Side-chain substitutions in a minibinder for an Appr-1-p processing protein

The target is an Appr-1-p processing protein from the Terrabacteria group, and the chain used here may be a single domain of it.

Target sequence: MGLDIVRGDITTMAVDAIVNAANPQLQMGGGVCGAIFRAAGARRLREACDRLAPITTGEAVITDGFSLPARYIIHTPGPVWRDGTRGEEDLLRACYRNSLALAAEHGCASVAFPLISGGIYGYPVADAIRIALEEMRAFLMDPAHADMTVILALFDETTYGLARHIDERYPGRAS

The starting design is a minibinder of 63 residues: MELTIIRDERDYGYLELRSSDGKRYLLVPDSERIVALVDEHFRTIAIKEADVENWKNLVELFN

Predicted structure:
Amino acid sequence: MGLDIVRGDITTMAVDAIVNAANPQLQMGGGVCGAIFRAAGARRLREACDRLAPITTGEAVITDGFSLPARYIIHTPGPVWRDGTRGEEDLLRACYRNSLALAAEHGCASVAFPLISGGIYGYPVADAIRIALEEMRAFLMDPAHADMTVILALFDETTYGLARHIDERYPGRAS
Amino acid sequence: MELTIIRDERDYGYLELRSSDGKRYLLVPDSERIVALVDEHFRTIAIKEADVENWKNLVELFN
């Protein structure tokens, strides 16, 4: 199984966990975050998140998936991009590492990620994709995790196309 | 640095470029007004504001 890049709506995916590109207050936001809240059941998810908030950038916490096909939602706030000199890369990597660790700890056989810190958070899209792929591959190289399915779920065609290009040329991928 | 287009992947939101010294780059319109130059290690090395109207004109921003 391993790493897959999928064009689609993460909220409809029948996986064990989906990852929410959260804010530190774990409040309903726009974009993927808003879609997740609406699909899970905004009231029930808000109540669960209120018991966990706030968390810091780079951390991850887990809730029930409620009305989603997924069993769990993993919430992780990515960095807001400034100029790349404020630790943004380390924080983004921490989001992936901490979310993958939670998925493993909860016995997940599959986990789907959006592009964390994309969109309004402003992380340069090629860099964000590269970092996601690097962290997901590093996780899957550990024999303890080799059987997990890790998905990068991208909604729009241009981001999906760029991710496929980067994935095809990334060191360690079989051609 | 003199950049030329070697592959047009506009349907997937990027152009593949080559510099005069042979290195490869991507030109990525990150938003309506932001264009990023990405090196062969997939790191963004420059960002400029520009209206994305003609992709060839966008390359000239980095020449």
């Amino acid at each position: 199984m391993g790493l897959d890049i999928v064009r689609g709506d993460i909220t409809t995916m029948a996986v064990d966990a989906i990852v929410n590109a959260a804010n530190p207050q774990l409040q309903m936001g726009g974009g993927v975050c808003g879609a997740i809240f609406r699909a899970a059941g905004a009231r029930r998810l808000r109540e669960a998140c209120d018991r966990l908030a706030p968390i810091t950038t780079g951390e991850a916490v887990i809730t029930d998936g409620f009305s989603l096909p997924a069993r769990y939602i993993i919430h992780t706030p990515g960095p807001v991009w400034r100029d790349g000199t404020r630790g943004e890369e380390d924080l983004l990597r921490a989001c992936y590492r901490n979310s993958l660790a939670l998925a493993a700890e909860h016995g997940c056989a599959s986990v789907a990620f959006p592009l964390i810190s994309g969109g309004i958070y402003g992380y340069p899209v090629a860099d964000a994709i590269r970092i996601a792929l690097e962290e997901m591959r590093a996780f899957l190289m550990d024999p303890a995790h080799a059987d997990m399915t890790v998905i990068l779920a991208l909604f729009d065609e241009t981001t999906y196309g760029l991710a496929r290009h980067i994935d095809e040329r990334y060191p360690g991928r079989a051609s | 640095m003199e950049l030329t287009i070697i592959r047009d992947e506009r349907d997937y939101g990027y152009l593949e470029l080559r510099s005069s010294d042979g290195k490869r780059y991507l030109l990525v319109p990150d938003s309506e007004r932001i264009v990023a130059l990405v090196d062969e290690h997939f790191r963004t090395i420059a960002i400029k504001e520009a209206d994305v109207e003609n992709w060839k004109n966008l390359v000239e921003l980095f020449n």

The site on the target spans two helical stretches. One presents Val125, Ala126, Asp127 and Arg130, and the other Glu157, Thr158, Gly161, Leu162, His165, Ile166 and Arg169. Loops add Trp81, Gly122, Tyr123, Pro124 and Tyr170. All structures and effects described here come from computation, and none has been measured experimentally. Each mutant is made from the running best and compared with it, and substitutions always refer to the binder.

The first mutant combines p.Tyr12Lys and p.Ala36Leu, and is predicted to be advantageous. Loop residue 12 rests against target Gly161 as either amino acid, but with lysine its backbone also forms a hydrogen bond to the backbone of target Leu162. In strand 4, Ala36 has no lasting contact, whereas the longer, nonpolar leucine reaches the ring of target Pro124. Either change could account for the gain, and both enter the running best.

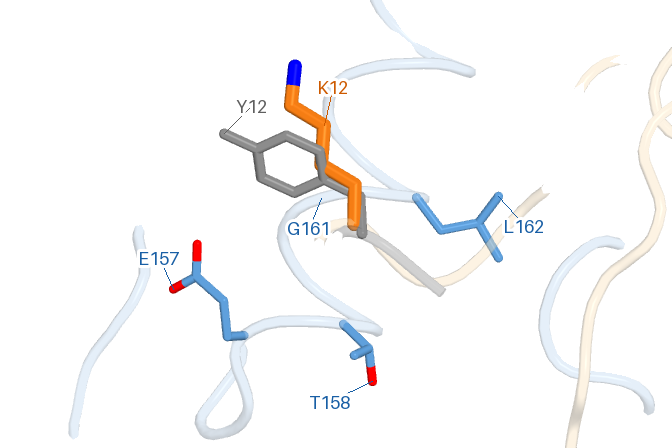
The p.Tyr12Lys substitution near target Glu157, Thr158, Gly161 and Leu162, with the old side chain gray, the new one orange and target residues blue. These views use one predicted model apiece and draw its polar contacts as dashes; the description keeps to bonds found in a majority of the models.

The substitution p.Arg18Glu is predicted to be severely damaging. Neither residue at this strand 2 position has a steady contact with the target. Elsewhere in the mutant, binder Arg7 comes close to the similarly charged target Arg169, but the starting design has that pairing too, so the contacts do not explain so large a loss. Arg18 is kept.

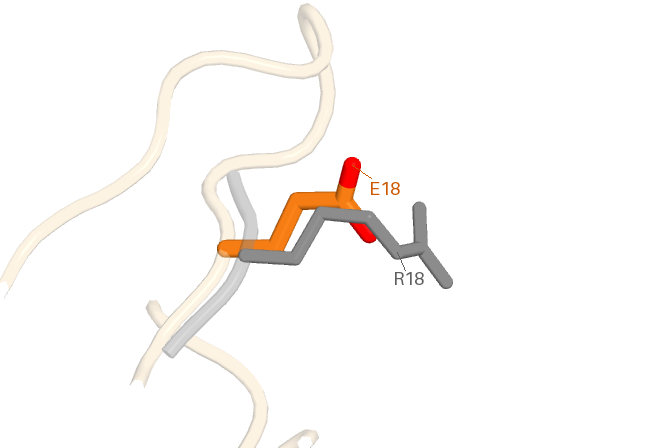
The p.Arg18Glu substitution, with no target residue near enough to draw.

With p.His41Asn, predicted binding is stronger. The histidine in this loop only grazes target Arg130, and the smaller, polar asparagine brushes both Arg130 and Pro171. Such light contacts offer no clear reason for the gain. Asn41 joins the running best.

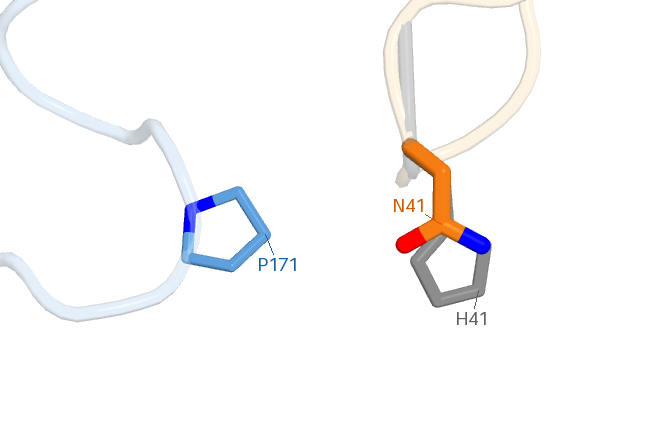
The p.His41Asn substitution beside target Pro171.

The pair p.Val28Ala and p.Arg43Gly is expected to hurt greatly. In the running best, Val28 in strand 3 lies against target Leu162, and Arg43, in a loop, lies against target Arg130. The mutant cannot be placed on the target with confidence. Both substitutions remove packing surface and glycine may also loosen the loop, but their effects cannot be separated. Neither is retained.

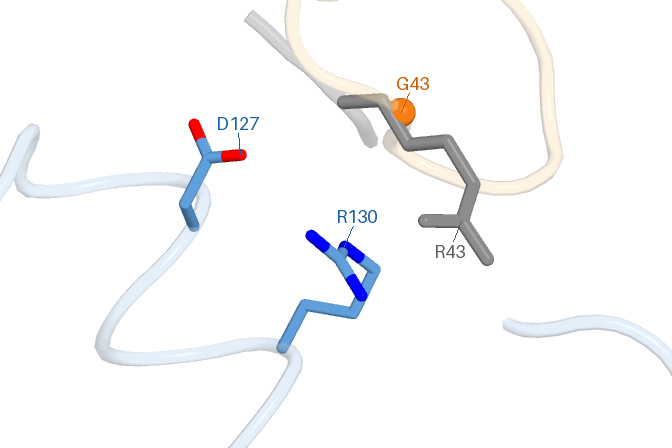
The p.Arg43Gly substitution near target Asp127 and Arg130, with the mutant overlaid on the earlier design's pose.

The charge reversal p.Glu16Arg is predicted to be tolerated, with little change either way. Glu16 in strand 2 forms a salt bridge with target Arg169, and arginine replaces this with two positive charges close together. The bridge therefore seems to contribute little, perhaps because water screens the charges. The running best keeps Glu16.

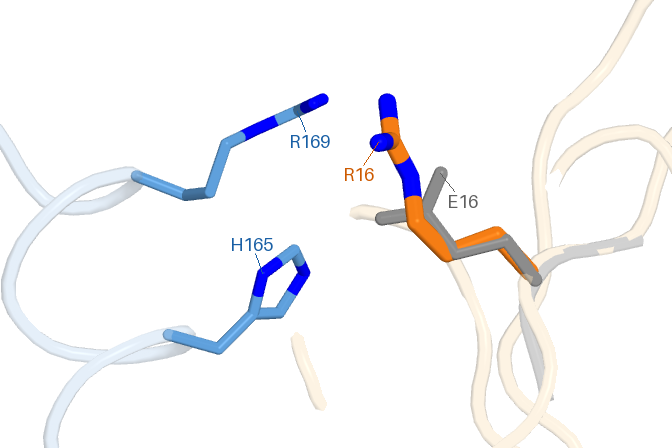
The p.Glu16Arg substitution near target His165 and Arg169.

For p.Leu26Tyr, predicted binding is about the same. Leu26 in strand 3 sits against target His165, and tyrosine preserves that packing while adding a hydrogen bond to the same residue. A new hydrogen bond need not bring a net gain, since polar groups give up bonds to water to form it. Leu26 stays.

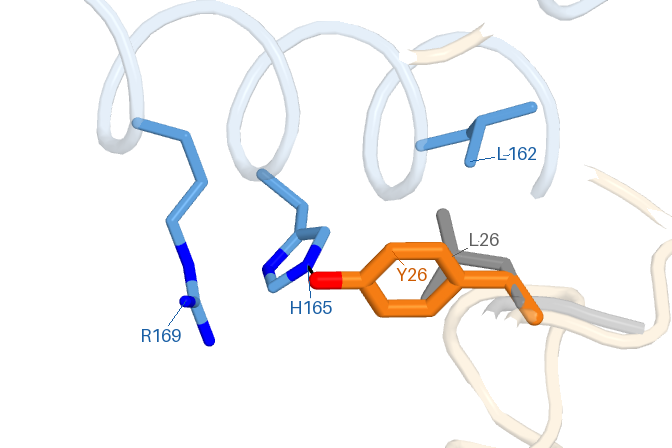
The p.Leu26Tyr substitution near target Leu162, His165 and Arg169.

The mutant p.Phe42Arg shows a large predicted loss. From its loop, Phe42 nestles against target Arg130, Ile166, Arg169 and Tyr170, and makes a backbone hydrogen bond to Arg130. With arginine, no reliable bound arrangement emerges. An aromatic ring suits a surface made of isoleucine, tyrosine and the hydrocarbon stems of arginines, whereas a flexible, positive side chain probably fills it poorly and is repelled by those arginines. Phe42 is retained.

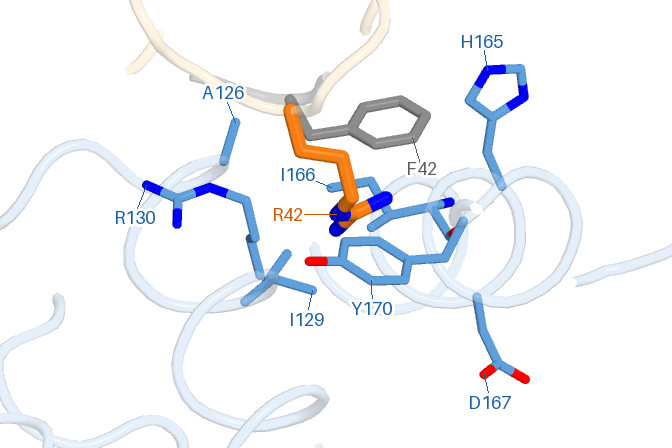
The p.Phe42Arg substitution overlaid on the earlier design's pose, among target residues including Arg130, His165, Ile166 and Tyr170.

At the next position, p.Arg43Val is predicted to be highly damaging. Arg43 packs against target Arg130 despite their shared charge, and the valine mutant has no dependable placement on the target. Arginines can stack through their flat guanidinium groups and long stems, and neither valine nor glycine has that reach, which may explain both results. This mutant shows that losing Arg43 can suffice for a large loss, and leaves the effect of p.Val28Ala unknown. Arg43 remains.

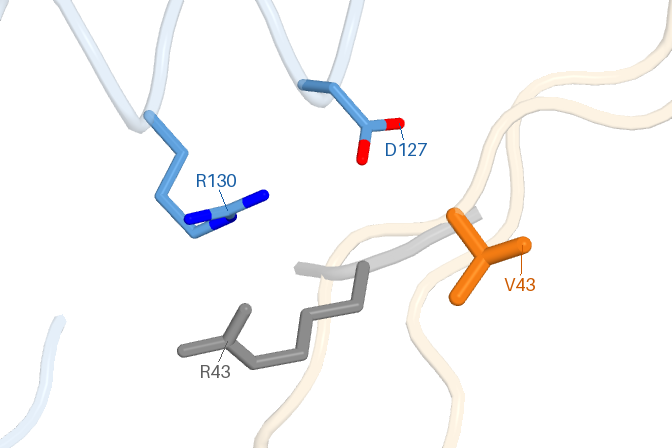
The p.Arg43Val substitution near target Asp127 and Arg130, shown on the earlier design's pose.

The reversion p.Lys12Tyr gives weaker predicted binding. Tyrosine still touches target Gly161, but the backbone hydrogen bond to Leu162 disappears. Because Leu36 is unchanged, this comparison shows that Lys12 has a predicted benefit of its own. The flexible lysine may let the loop settle closer to the helix than the bulky ring does, and it stays in the running best.

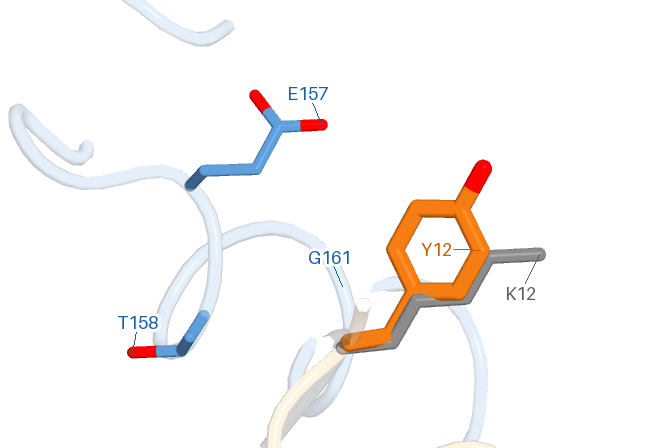
The p.Lys12Tyr substitution near target Glu157, Thr158 and Gly161.

The substitution p.Val38Asp is expected to hurt badly. Val38 in strand 4 meets the methyl group of target Ala126, and with aspartate the binding arrangement becomes uncertain. A carboxylate is costly to strip of water against a nonpolar surface, and aspartate also suits a strand less well than valine. Either effect could contribute, and Val38 is kept.

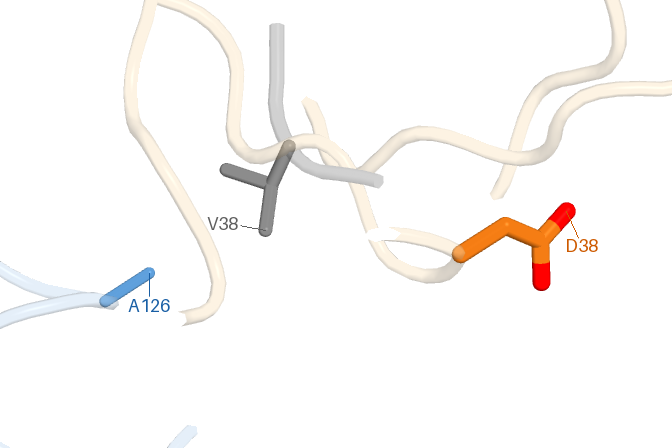
The p.Val38Asp substitution beside target Ala126, superposed on the earlier design's pose.

With p.Asp30Gln, there is a predicted gain. Asp30 in strand 3 touches target Val125 and forms a hydrogen bond to its backbone. Glutamine bonds to the backbone of both Tyr123 and Val125, and packs against Pro124. A neutral amide can donate as well as accept hydrogen bonds, which plausibly suits this exposed backbone better than a carboxylate that only accepts. Gln30 is carried forward.

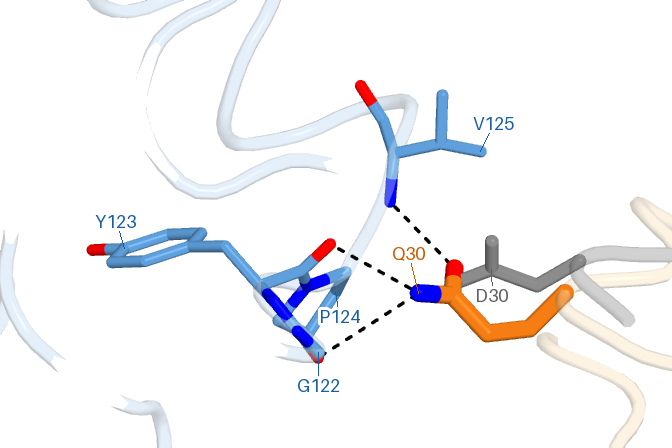
The p.Asp30Gln substitution beside target Gly122, Tyr123, Pro124 and Val125.

The mutant p.Ala50Tyr is predicted to be neutral. This loop position has no persistent contact with the target before or after, so the large ring apparently finds nothing there to engage. Ala50 stays.

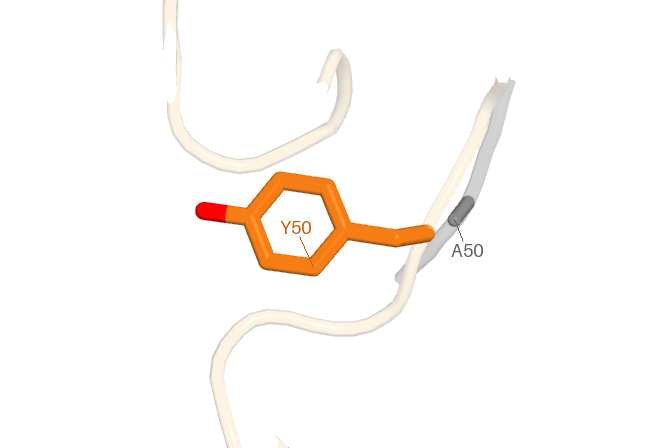
The p.Ala50Tyr substitution, with no target residue close enough to show.

The next mutant carries p.Glu2Asp, p.Ile5Leu, p.Ile6Val and p.Gln30Asn, which together are expected to help. Position 2 in a loop and positions 5 and 6 in strand 1 make no steady target contacts in either design. The shorter amide of Asn30 keeps the packing on target Pro124 and the hydrogen bond to the Val125 backbone, while exchanging the backbone of Tyr123 for that of Gly122 as a partner. Although only position 30 touches the target, the others could act through the binder's fold, so the gain belongs to the set. All four enter the running best.

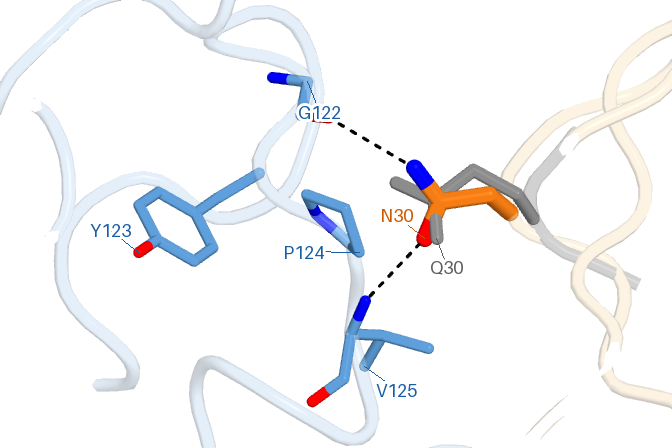
The p.Gln30Asn substitution beside target Gly122, Tyr123, Pro124 and Val125.

The substitution p.Ser20Pro is predicted to be tolerated, with essentially no effect. Neither residue holds a contact with the target, and this loop seems able to accommodate the restricted backbone of proline. Ser20 is kept.

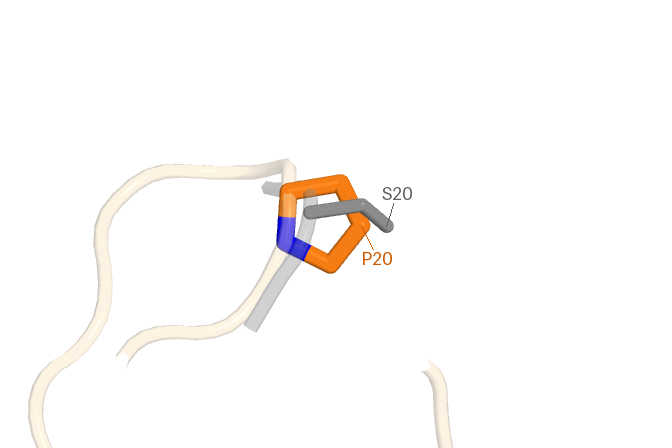
The p.Ser20Pro substitution, with no target residue in drawing range.

With p.Val52Ser, predicted binding is practically unchanged. A nonpolar loop side chain becomes a small polar one, but neither engages the target steadily, which probably explains the indifference. Val52 remains.

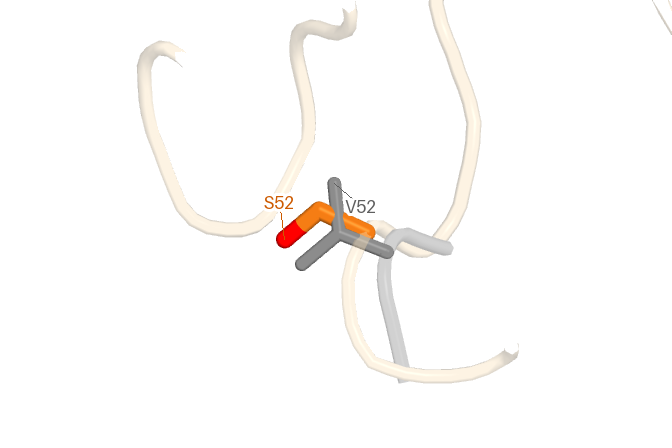
The p.Val52Ser substitution, with no target residue near enough to appear.

For p.Asn30His, predicted binding is much weaker. Histidine retains the hydrogen bond to the backbone of target Gly122 and packs against Pro124 and Val125, but loses the bond to the Val125 backbone that aspartate, glutamine and asparagine all make. Its rigid ring probably cannot meet the geometry of that bond, and the added packing does not appear to compensate. Asn30 stays.

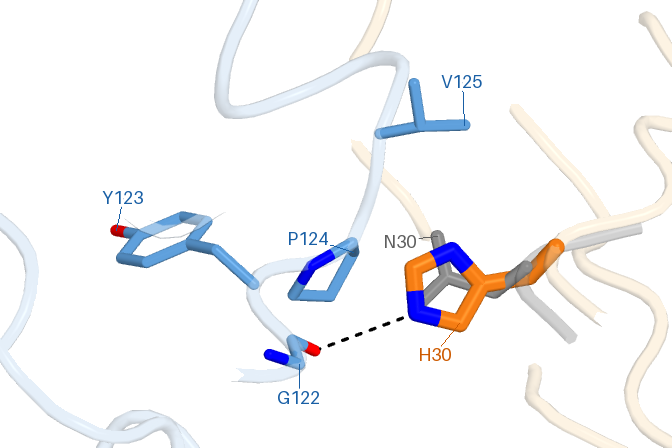
The p.Asn30His substitution beside target Gly122, Tyr123, Pro124 and Val125.

The best design overall differs from the start by p.Glu2Asp, p.Ile5Leu, p.Ile6Val, p.Tyr12Lys, p.Asp30Asn, p.Ala36Leu and p.His41Asn. Its predicted binding is far stronger, and its interface is modelled with confidence.

Final sequence: MDLTLVRDERDKGYLELRSSDGKRYLLVPNSERIVLLVDENFRTIAIKEADVENWKNLVELFN

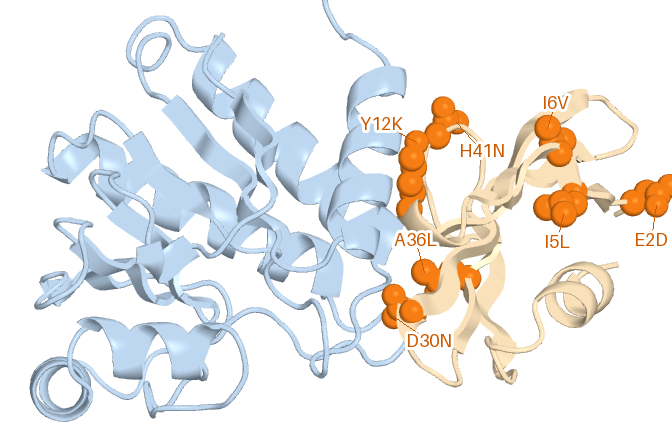
The whole final complex, with the target pale blue, the binder pale orange and side chains that differ from the start as orange spheres.

Against this target, the predictions favor an aromatic residue at binder position 42, seated among target Arg130, His165, Ile166, Arg169 and Tyr170, with an arginine at 43 lying against Arg130. They favor a nonpolar side chain at 38 facing target Ala126, and a neutral amide at 30 that bonds to the target backbone at Val125 and the preceding loop. Lysine is preferred to tyrosine at 12, and asparagine to histidine at 41, while leucine and tyrosine serve about equally at 26. The modelled interface also includes binder Tyr14 against target Leu162 and His165, Leu36 against Pro124, and Thr44 hydrogen-bonded to Asp127, although none is tested alone.

The predictions argue against a positive charge at 42, a short side chain at 43, a carboxylate at 38, histidine at 30 and, for reasons the contacts leave unclear, glutamate at 18. The substitutions tried at 16, 20, 50 and 52 make little difference. What the predictions favor most is preserving the close packing around target Ala126 and Arg130 while matching the target's exposed backbone with well-placed hydrogen bonds.